# Editing an antibody against a metal-responsive regulator

The surface covered by this antibody Fv is mostly helical, with adjoining loops. It mixes lysines, arginines and glutamates with tyrosines and small hydrophobic side chains, and belongs to a Cd(II)/Pb(II)-responsive transcriptional regulator from Thermodesulfobacteriota. All structures and outcomes here are computed, and none is measured.

Target sequence: MKIGELAKKTGCKVVTIRYYEKEGLLAKPDRTDGNYRVYGSEDLERLEFIMHCRKHGMGLTEIKKLLAFRDNPQRDCTWVTDLINTHIDNVNTQIQSLEHLKSHLEHLRHRCQGGHSGKTCGIMQSLEDRALCCDACDRHQES

Starting design: VH: EVQLVESGGGLIQPGGSLRLSCAASGFTNREGIASWVRQAPGKGLEWVSVIYSEVPADYADSVKGRFTISRDNSKNTLYLQMSSLRAEDTAVYYCAREPLDGNPYWGQGTMVTVSS VL: DIQMTQSPFTLSASVGDRVTITCRASQSIDDSLNWYQQKPGKAPKLLIYADNKLQSGVPSRFSGSESGTDFTLTISSLQPEDFATYYCQQEYSDPWTFGQGTKVEIK

Modelled complex:
Amino acid sequence: MKIGELAKKTGCKVVTIRYYEKEGLLAKPDRTDGNYRVYGSEDLERLEFIMHCRKHGMGLTEIKKLLAFRDNPQRDCTWVTDLINTHIDNVNTQIQSLEHLKSHLEHLRHRCQGGHSGKTCGIMQSLEDRALCCDACDRHQES
Amino acid sequence: EVQLVESGGGLIQPGGSLRLSCAASGFTNREGIASWVRQAPGKGLEWVSVIYSEVPADYADSVKGRFTISRDNSKNTLYLQMSSLRAEDTAVYYCAREPLDGNPYWGQGTMVTVSS
Amino acid sequence: DIQMTQSPFTLSASVGDRVTITCRASQSIDDSLNWYQQKPGKAPKLLIYADNKLQSGVPSRFSGSESGTDFTLTISSLQPEDFATYYCQQEYSDPWTFGQGTKVEIK
């Protein structure tokens, strides 16, 4: 298949497919006279693997190592297990950050639950007092 | 939001040197394609150079041997070192950064004028 | 090098008109054509990529099509804000080359 067909099948841009070829993640394709790049099912499967890894947040250096392992399997896959554990830790960090954000938004909501008049709004006061909001974010205190 | 800000343009005599910089903000991905594109006054767009991750950079024939593209990922900055400048190098120089999974971002350009 | 031949160089049209700009590549570029809009004093803005895919935030009145090495940008109903110069560009091989541009003038 031509590079444009490969791009359509994968949703990967032509320029990005060429980038992967230049950087050694994809094999250099066969060419015809007139500069056509020709790709087979192995190229499609390899590109899909690269894109799948990137969707999981992997960088190209890590993907190159995974591709080298796939191309020449070794008996020790501890490095792959460590990579997955690292990505799990990153996801847990993101979850903690979102939980902290949720807690801060709930705190802001509670500042106005007292049925105050429109003259004093606790949410607006807390947003105007940026130092107080920053202190709450930094302390990691249970409240 | 991603912003690209070029700097380092100005007036220079023929044979002189300049270094253009393109600082990125809101863009933390070190991977992707970075390039310089120029536009002479009243003329169309002309690709100047491209830099990838680990492969050698590439250049338009009109600037080979005179211009060097580089980047400093720690500063999130793209450079174009220009030497042996000629009158025909007079142009607005744009930087463009194209993420692997997105479309390119463009700066607003910096003017380089090569004149006696 | 791949030459991109763009026509017309200048086009005058009224608001509401259907406008067509063409670009011919000197060889096949296999789904690697971009269309840019550039207003005076501004950077180019991507409109269409991969021949016919609309960039996010671009109005649906813009469309791209191809036939062999001939590529077309169409504005289905020209608006006053569409006054600009339009460029095609190939990303099939280095060096990436641009068409000469088409200036669209609103009557």
């Amino acid at each position: 298949m031509k590079i444009g067909e490969l791009a359509k099948k994968t949703g990967c841009k032509v320029v990005t497919i060429r980038y992967y070829e230049k950087e050694g993640l994809l094999a250099k394709p066969d060419r015809t006279d007139g500069n056509y790049r020709v790709y087979g099912s192995e190229d499609l499967e390899r590109l899909e693997f690269i894109m799948h890894c990137r969707k999981h947040g992997m960088g190209l250096t890590e993907i190159k190592k995974l591709l080298a392992f796939r191309d020449n399997p070794q008996r020790d896959c501890t490095w792959v297990t460590d990579l997955i554990n690292t990505h799990i830790d990153n996801v847990n960090t993101q979850i903690q950050s979102l939980e902290h954000l949720k807690s801060h938004l709930e705190h802001l909501r509670h500042r106005c639950q007292g049925g105050h008049s429109g003259k004093t709004c606790g949410i607006m006061q807390s947003l105007e007092d940026r130092a107080l909001c920053c202190d709450a974010c930094d302390r990691h205190q249970e409240s | 939001e991603v912003q690209l800000v070029e700097s380092g343009g100005g007036l220079i005599q023929p044979g002189g040197s300049l270094r253009l910089s393109c600082a990125a903000s809101g863009f933390t991905n070190r991977e992707g394609i970075a390039s310089w594109v120029r536009q002479a006054p009243g003329k169309g767009l002309e690709w100047v150079s491209v830099i990838y991750s680990e492969v050698p950079a590439d250049y338009a024939d009109s600037v080979k041997g005179r211009f060097t593209i580089s980047r400093d990922n720690s500063k999130n900055t793209l450079y174009l070192q220009m030497s042996s400048l000629r009158a025909e190098d007079t142009a607005v120089y744009y930087c463009a950064r194209e993420p692997l999974d997105g479309n390119p971002y463009w700066g607003q350009g910096t003017m380089v004028t090569v004149s006696s | 090098d791949i030459q991109m031949t763009q026509s017309p160089f200048t086009l005058s049209a009224s608001v509401g008109d259907r406008v067509t700009i063409t670009c011919r590549a000197s060889q096949s570029i296999d789904d690697s054509l971009n269309w840019y809009q550039q207003k005076p004093g501004k950077a180019p803005k991507l409109l269409i990529y991969a021949d016919n895919k609309l960039q996010s935030g671009v109005p649906s009145r813009f469309s791209g099509s191809e036939s062999g090495t001939d590529f077309t940008l169409t504005i289905s109903s020209l608006q006053p804000e569409d006054f600009a110069t339009y460029y095609c560009q190939q990303e099939y091989s280095d060096p990436w080359t641009f068409g000469q541009g088409t200036k669209v003038e609103i009557k």

Binder residues are marked HC (heavy chain) or LC (light chain), and unmarked residues are the target's. Numbering is sequential along each chain. Every round is built on and compared with the parent sequence, the best design so far.

## Round 1

Q: What happens with HC Leu100 to His in CDR-H3 and LC Ser32 to His in CDR-L1?

A: The variant is expected to be a much weaker binder. In the parent sequence, HC Leu100 nestles against Thr16, Tyr19, Arg54 and Leu60, while LC Ser32 grazes Val14. The variant cannot be placed reliably. A polar ring may suit leucine's niche poorly, but either histidine could be responsible.

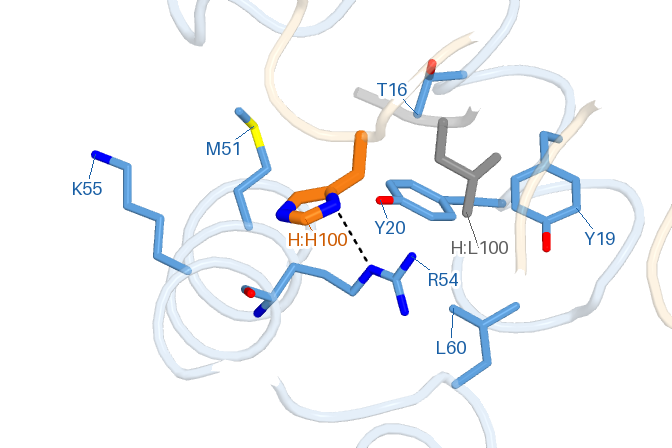
HC Leu100 to His near Thr16, Tyr19, Arg54 and Leu60, with the old side chain gray, the new one orange and target residues blue. These views use one predicted model apiece and draw its polar contacts as dashes; the text goes by what most predictions agree on, which may be fewer bonds.

## Round 2

Q: How do HC Tyr52 to Asp in CDR-H2 and LC Glu91 to Trp in CDR-L3 fare?

A: They come out far behind in the prediction. HC Tyr52 lies against Tyr19 and Lys22, and LC Glu91 skims Val14, Val15 and Arg18. No dependable pose emerges after the edits. Aspartate may offer too little nonpolar surface, or tryptophan may lack room.

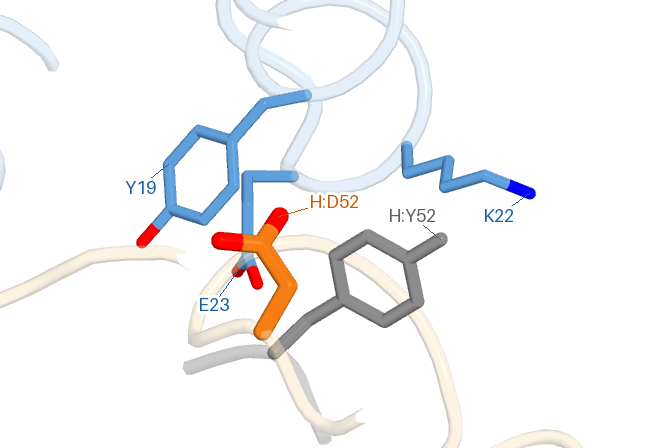
HC Tyr52 to Asp beside Tyr19, Lys22 and Glu23, with the variant laid onto the earlier design's pose.

## Round 3

Q: What about HC Asp101 to Leu and HC Gly102 to Arg in CDR-H3, with LC Gln27 to Met in CDR-L1?

A: These are expected to hurt badly. Beforehand, HC Asp101 brushes Arg54, LC Gln27 brushes Asn35, and the backbone of HC Gly102 hydrogen-bonds to Lys13. The variant's placement is uncertain. Removing an acid and adding a base near positive target residues is plausibly unfavorable.

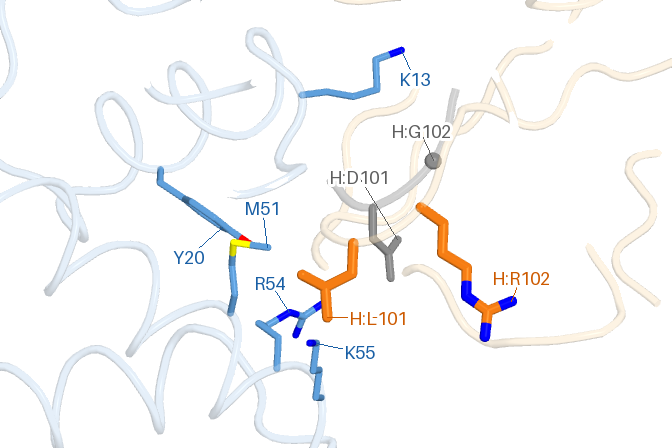
HC Asp101 to Leu and HC Gly102 to Arg near Lys13, Arg54 and Lys55.

## Round 4

Q: What follows from HC Glu98 to Asp and HC Gly102 to Ser, both in CDR-H3?

A: The prediction is about level, so the parent sequence stays. The shorter acid keeps the salt bridge to Lys13, and serine keeps glycine's backbone hydrogen bond to it, although HC Pro99 loses its own. Lys13 seems to accept either acid.

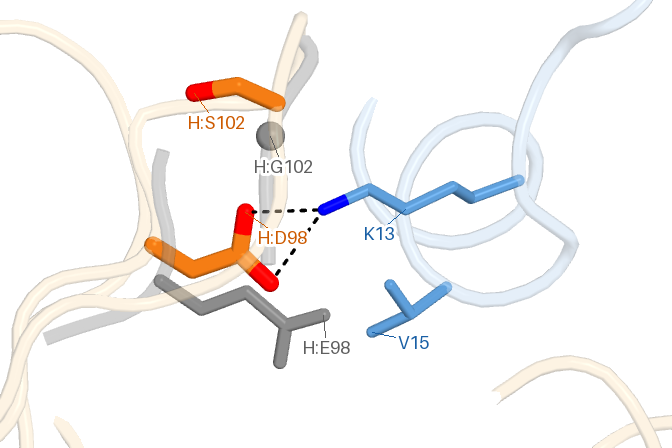
HC Glu98 to Asp and HC Gly102 to Ser beside Lys13 and Val15.

## Round 5

Q: Where do HC Gly32 to Tyr in CDR-H1 and LC Ile29 to Val in CDR-L1 lead?

A: The pair is expected to help, and both edits are carried forward. HC Tyr32 only grazes Tyr19, as glycine did, and LC position 29 makes no lasting contact either way. Elsewhere, HC Ser53 settles against Tyr19 and LC Asp31 against Lys8, while HC Glu31 leaves Gly59. The benefit may come indirectly, through loop shape.

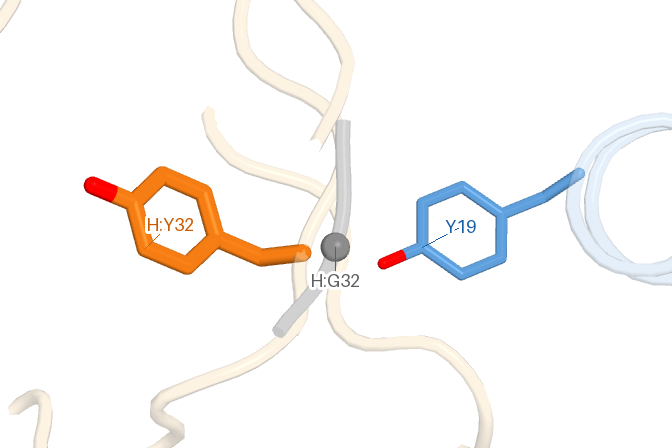
HC Gly32 to Tyr beside Tyr19.

## Round 6

Q: What comes of HC Glu31 to Asp in CDR-H1, with HC Tyr52 to Leu and HC Ser53 to Thr in CDR-H2?

A: Predicted binding is essentially unchanged, and the edits are dropped. HC Asp31 gives up the salt bridge to Arg54 but touches Gly59 and hydrogen-bonds to the Leu60 backbone. HC Leu52 covers Tyr19 and Lys22 as tyrosine did. HC Thr53 keeps its backbone bond to Glu23 but loses serine's packing, while HC Arg30 gains links to Gly57 and Glu62. Gains and losses may cancel.

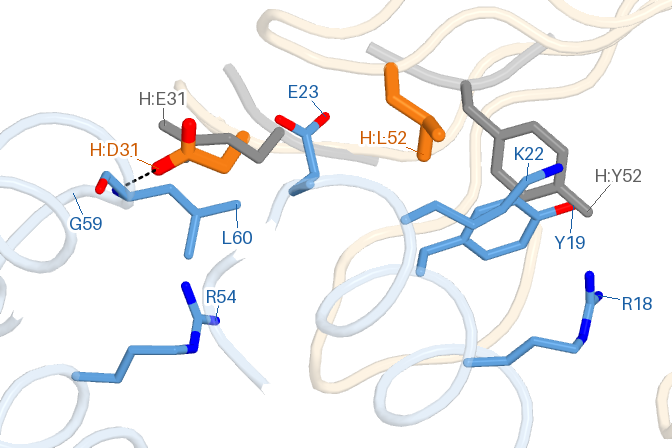
HC Glu31 to Asp and HC Tyr52 to Leu near Tyr19, Lys22, Arg54 and Leu60.

## Round 7

Q: How does the design respond to HC Glu98 to Asp, LC Asn52 to Asp in CDR-L2 and LC Ser93 to Asp in CDR-L3?

A: It is expected to be a stronger binder and becomes the parent sequence. Where serine only skimmed Arg18, LC Asp93 forms salt bridges with Arg18 and Arg37. HC Asp98 still pairs with Lys13, and LC position 52 loses its faint touch on Lys8. HC Ser53 gains a hydrogen bond to Tyr19, though salt bridges elsewhere to Arg54 and Lys8 disappear. An acid meeting neighboring arginines is the likeliest explanation, but that edit is not tested alone.

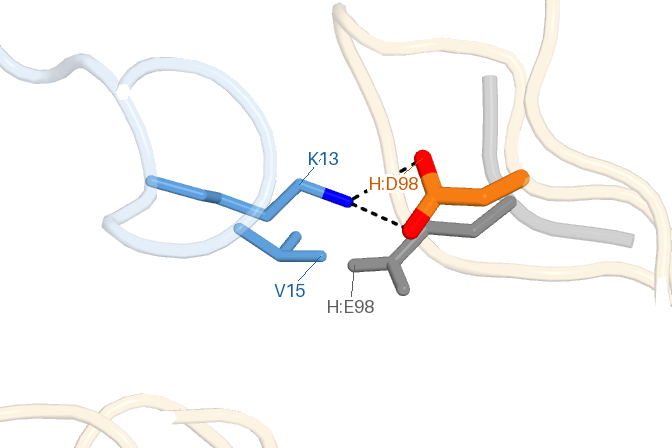
HC Glu98 to Asp beside Lys13 and Val15.

## Round 8

Q: What do HC Leu100 to Phe and HC Gly102 to Arg do together?

A: The prediction puts them far behind. HC Phe100 still rests on Thr16 and Tyr19 but loses the backbone bond to Thr16, while HC Arg102 retains the one to Lys13. The HC Ser53 bond to Tyr19 and the LC Asp93 bridge to Arg18 also go. Added bulk may shift the antibody, and arginine may repel Lys13.

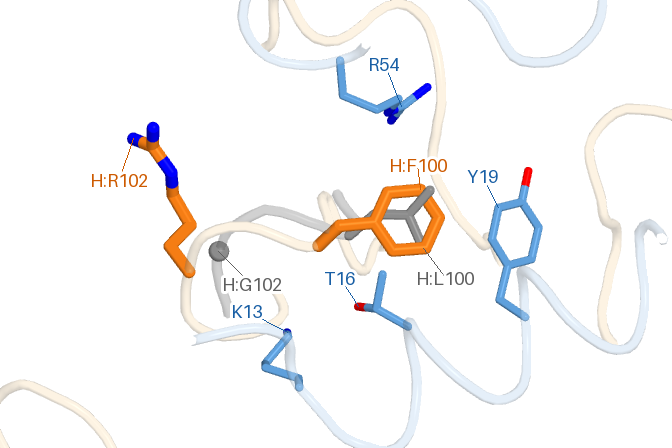
HC Leu100 to Phe and HC Gly102 to Arg near Lys13, Thr16, Tyr19 and Arg54.

## Round 9

Q: What is the effect of HC Tyr32 to Thr with HC Val55 to Ile in CDR-H2?

A: A weaker binder is expected. HC Thr32 still grazes Tyr19, and HC Ile55 keeps valine's contact with Lys22 but not Glu23. HC Ser53 loses its hold on Tyr19, which may outweigh new packing by HC Ile33 on Val15 and HC Leu100 on Leu60.

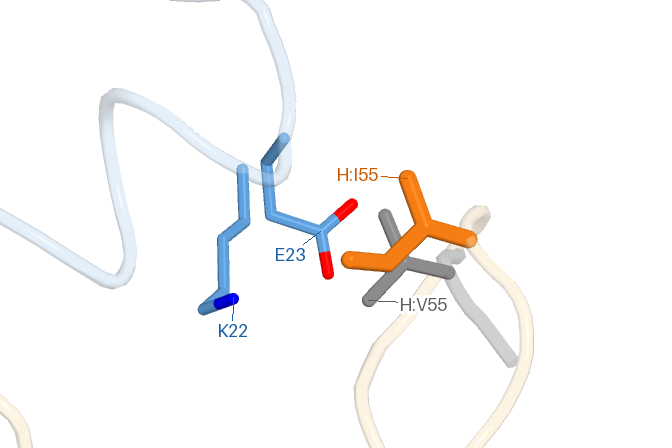
HC Val55 to Ile beside Lys22 and Glu23.

## Round 10

Q: How about HC Ser53 to Thr, HC Leu100 to Glu and, in CDR-L3, LC Tyr92 to Phe?

A: This set is expected to hurt greatly. HC Glu100 gains a salt bridge to Arg54 and a hydrogen bond to Tyr20, but leaves Tyr19. HC Thr53 keeps serine's hydrogen bonds without its packing. LC Phe92, lacking a hydroxyl, loses the hydrogen bond to Arg37 and trades Ile3 for packing on Arg18 and Arg37. The LC Asp93 bridge to Arg37 also breaks. The new polar contacts apparently cannot repay these losses.

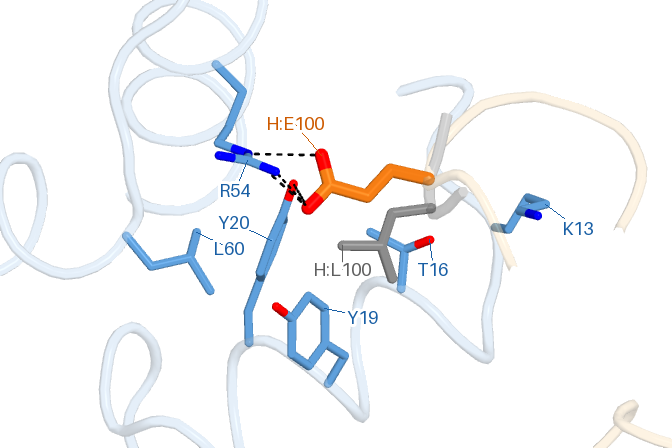
HC Leu100 to Glu among Thr16, Tyr19, Tyr20 and Arg54.

## Round 11

Q: Where do HC Tyr32 to His and HC Leu100 to Trp leave the design?

A: It comes out behind in the prediction. HC Trp100 leans on Arg54 and Lys55, abandoning leucine's contacts with Thr16 and Tyr19, perhaps because it is too large for that spot. HC His32 remains at the fringe of Tyr19, and HC Ser53 stops packing there.

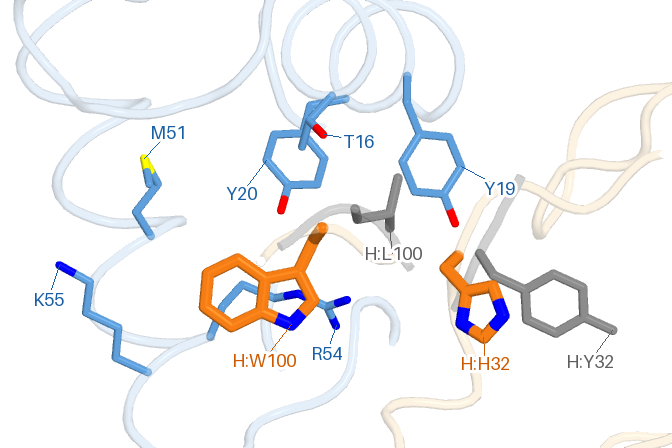
HC Leu100 to Trp and HC Tyr32 to His near Thr16, Tyr19, Arg54 and Lys55.

## Round 12

Q: What results from HC Tyr52 to Ile, HC Asn103 to Asp in CDR-H3 and LC Ser32 to Pro?

A: This is expected to be a far weaker binder. HC Ile52 keeps Tyr19 and Lys22 and adds Arg18, HC position 103 loses its slight contact with Lys13, and LC Pro32 sits on Val14 as serine did. HC Ser53 again lets go of Tyr19. The contacts hardly explain so large a drop, though proline might strain its loop.

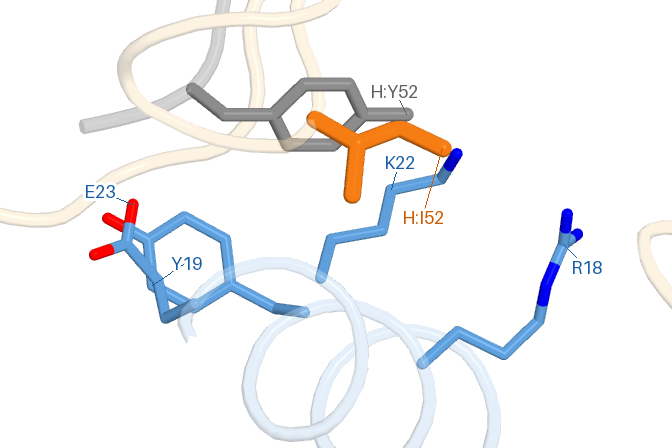
HC Tyr52 to Ile beside Arg18, Tyr19, Lys22 and Glu23.

## Round 13

Q: How do HC Gly102 to Phe and LC Ser32 to Thr compare with the parent sequence?

A: They are expected to hurt. The backbone bond to Lys13 and the packing on Val14 both survive. HC Asp101 even regains a salt bridge to Arg54, while HC Glu31 slips off Gly59. These contacts give no clear reason for the decline.

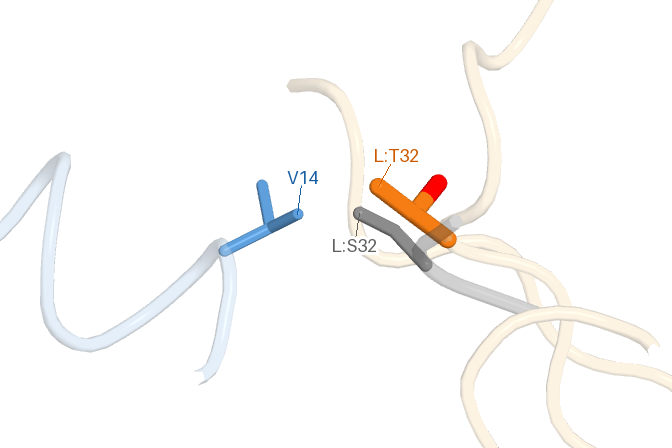
LC Ser32 to Thr beside Val14.

## Round 14

Q: What happens with HC Glu31 to Asp and HC Tyr52 to Arg?

A: The pair comes out ahead in the prediction and is kept. HC Asp31 holds Leu60 but loses Gly59 and the salt bridge to Arg54, against which HC Leu100 now packs again. HC Arg52 lies on Tyr19 and Lys22 despite sharing the lysine's charge. Its long side chain may replace the ring's surface, but neither edit can be credited alone.

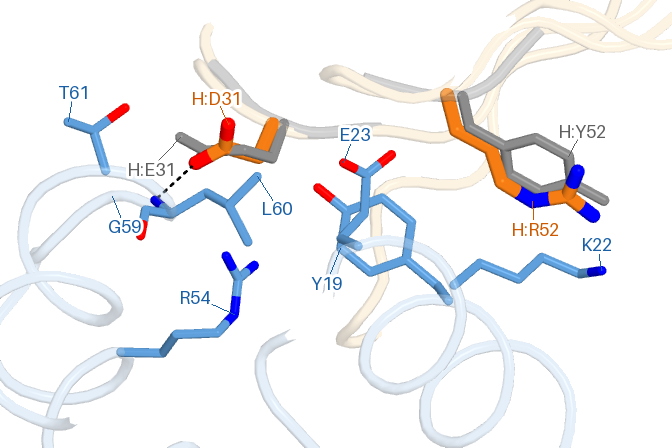
HC Glu31 to Asp and HC Tyr52 to Arg near Tyr19, Lys22, Arg54 and Leu60.

## The final design

The round 14 design is the best overall, far ahead of the start in the prediction and with a confidently modelled interface. It carries HC Asp31, HC Tyr32, HC Arg52, HC Asp98, LC Val29, LC Asp52 and LC Asp93.

Final sequence: VH: EVQLVESGGGLIQPGGSLRLSCAASGFTNRDYIASWVRQAPGKGLEWVSVIRSEVPADYADSVKGRFTISRDNSKNTLYLQMSSLRAEDTAVYYCARDPLDGNPYWGQGTMVTVSS VL: DIQMTQSPFTLSASVGDRVTITCRASQSVDDSLNWYQQKPGKAPKLLIYADDKLQSGVPSRFSGSESGTDFTLTISSLQPEDFATYYCQQEYDDPWTFGQGTKVEIK

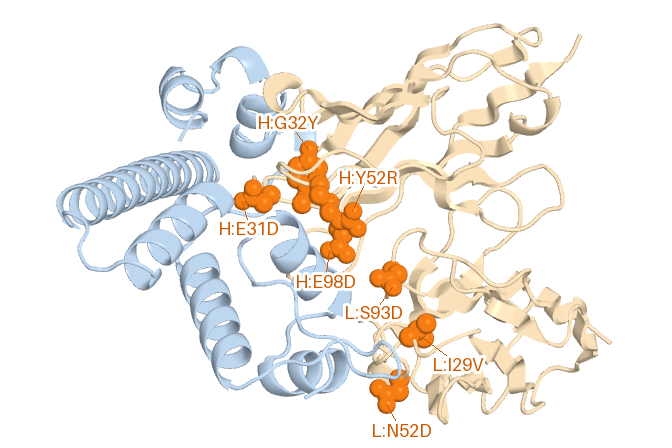
The final complex, with the target pale blue, the binder pale orange and side chains that differ from the start as orange spheres.

## What this target wants

The predictions favor acids facing the target's basic residues: HC Asp98 at Lys13, LC Asp93 at Arg18 and Arg37, and HC Glu54 at Lys64. HC Arg30 supplies the opposite charge for Glu62.

Around Tyr19, they favor leucine at HC 100, serine at HC 53 and a side chain able to lie along Tyr19 and Lys22 at HC 52, with arginine in the best design. Tyrosine at HC 32 may support this arrangement indirectly. LC Tyr92 joins Ile3 to Arg37, LC Trp96 covers Val15, and HC Asp31 holds Leu60.

The predictions argue against replacing HC Leu100 with a ring or an acid, putting bulk at HC 102, or changing LC Ser32. Each of these was tried only alongside other edits, so they are cautions drawn from repeated patterns.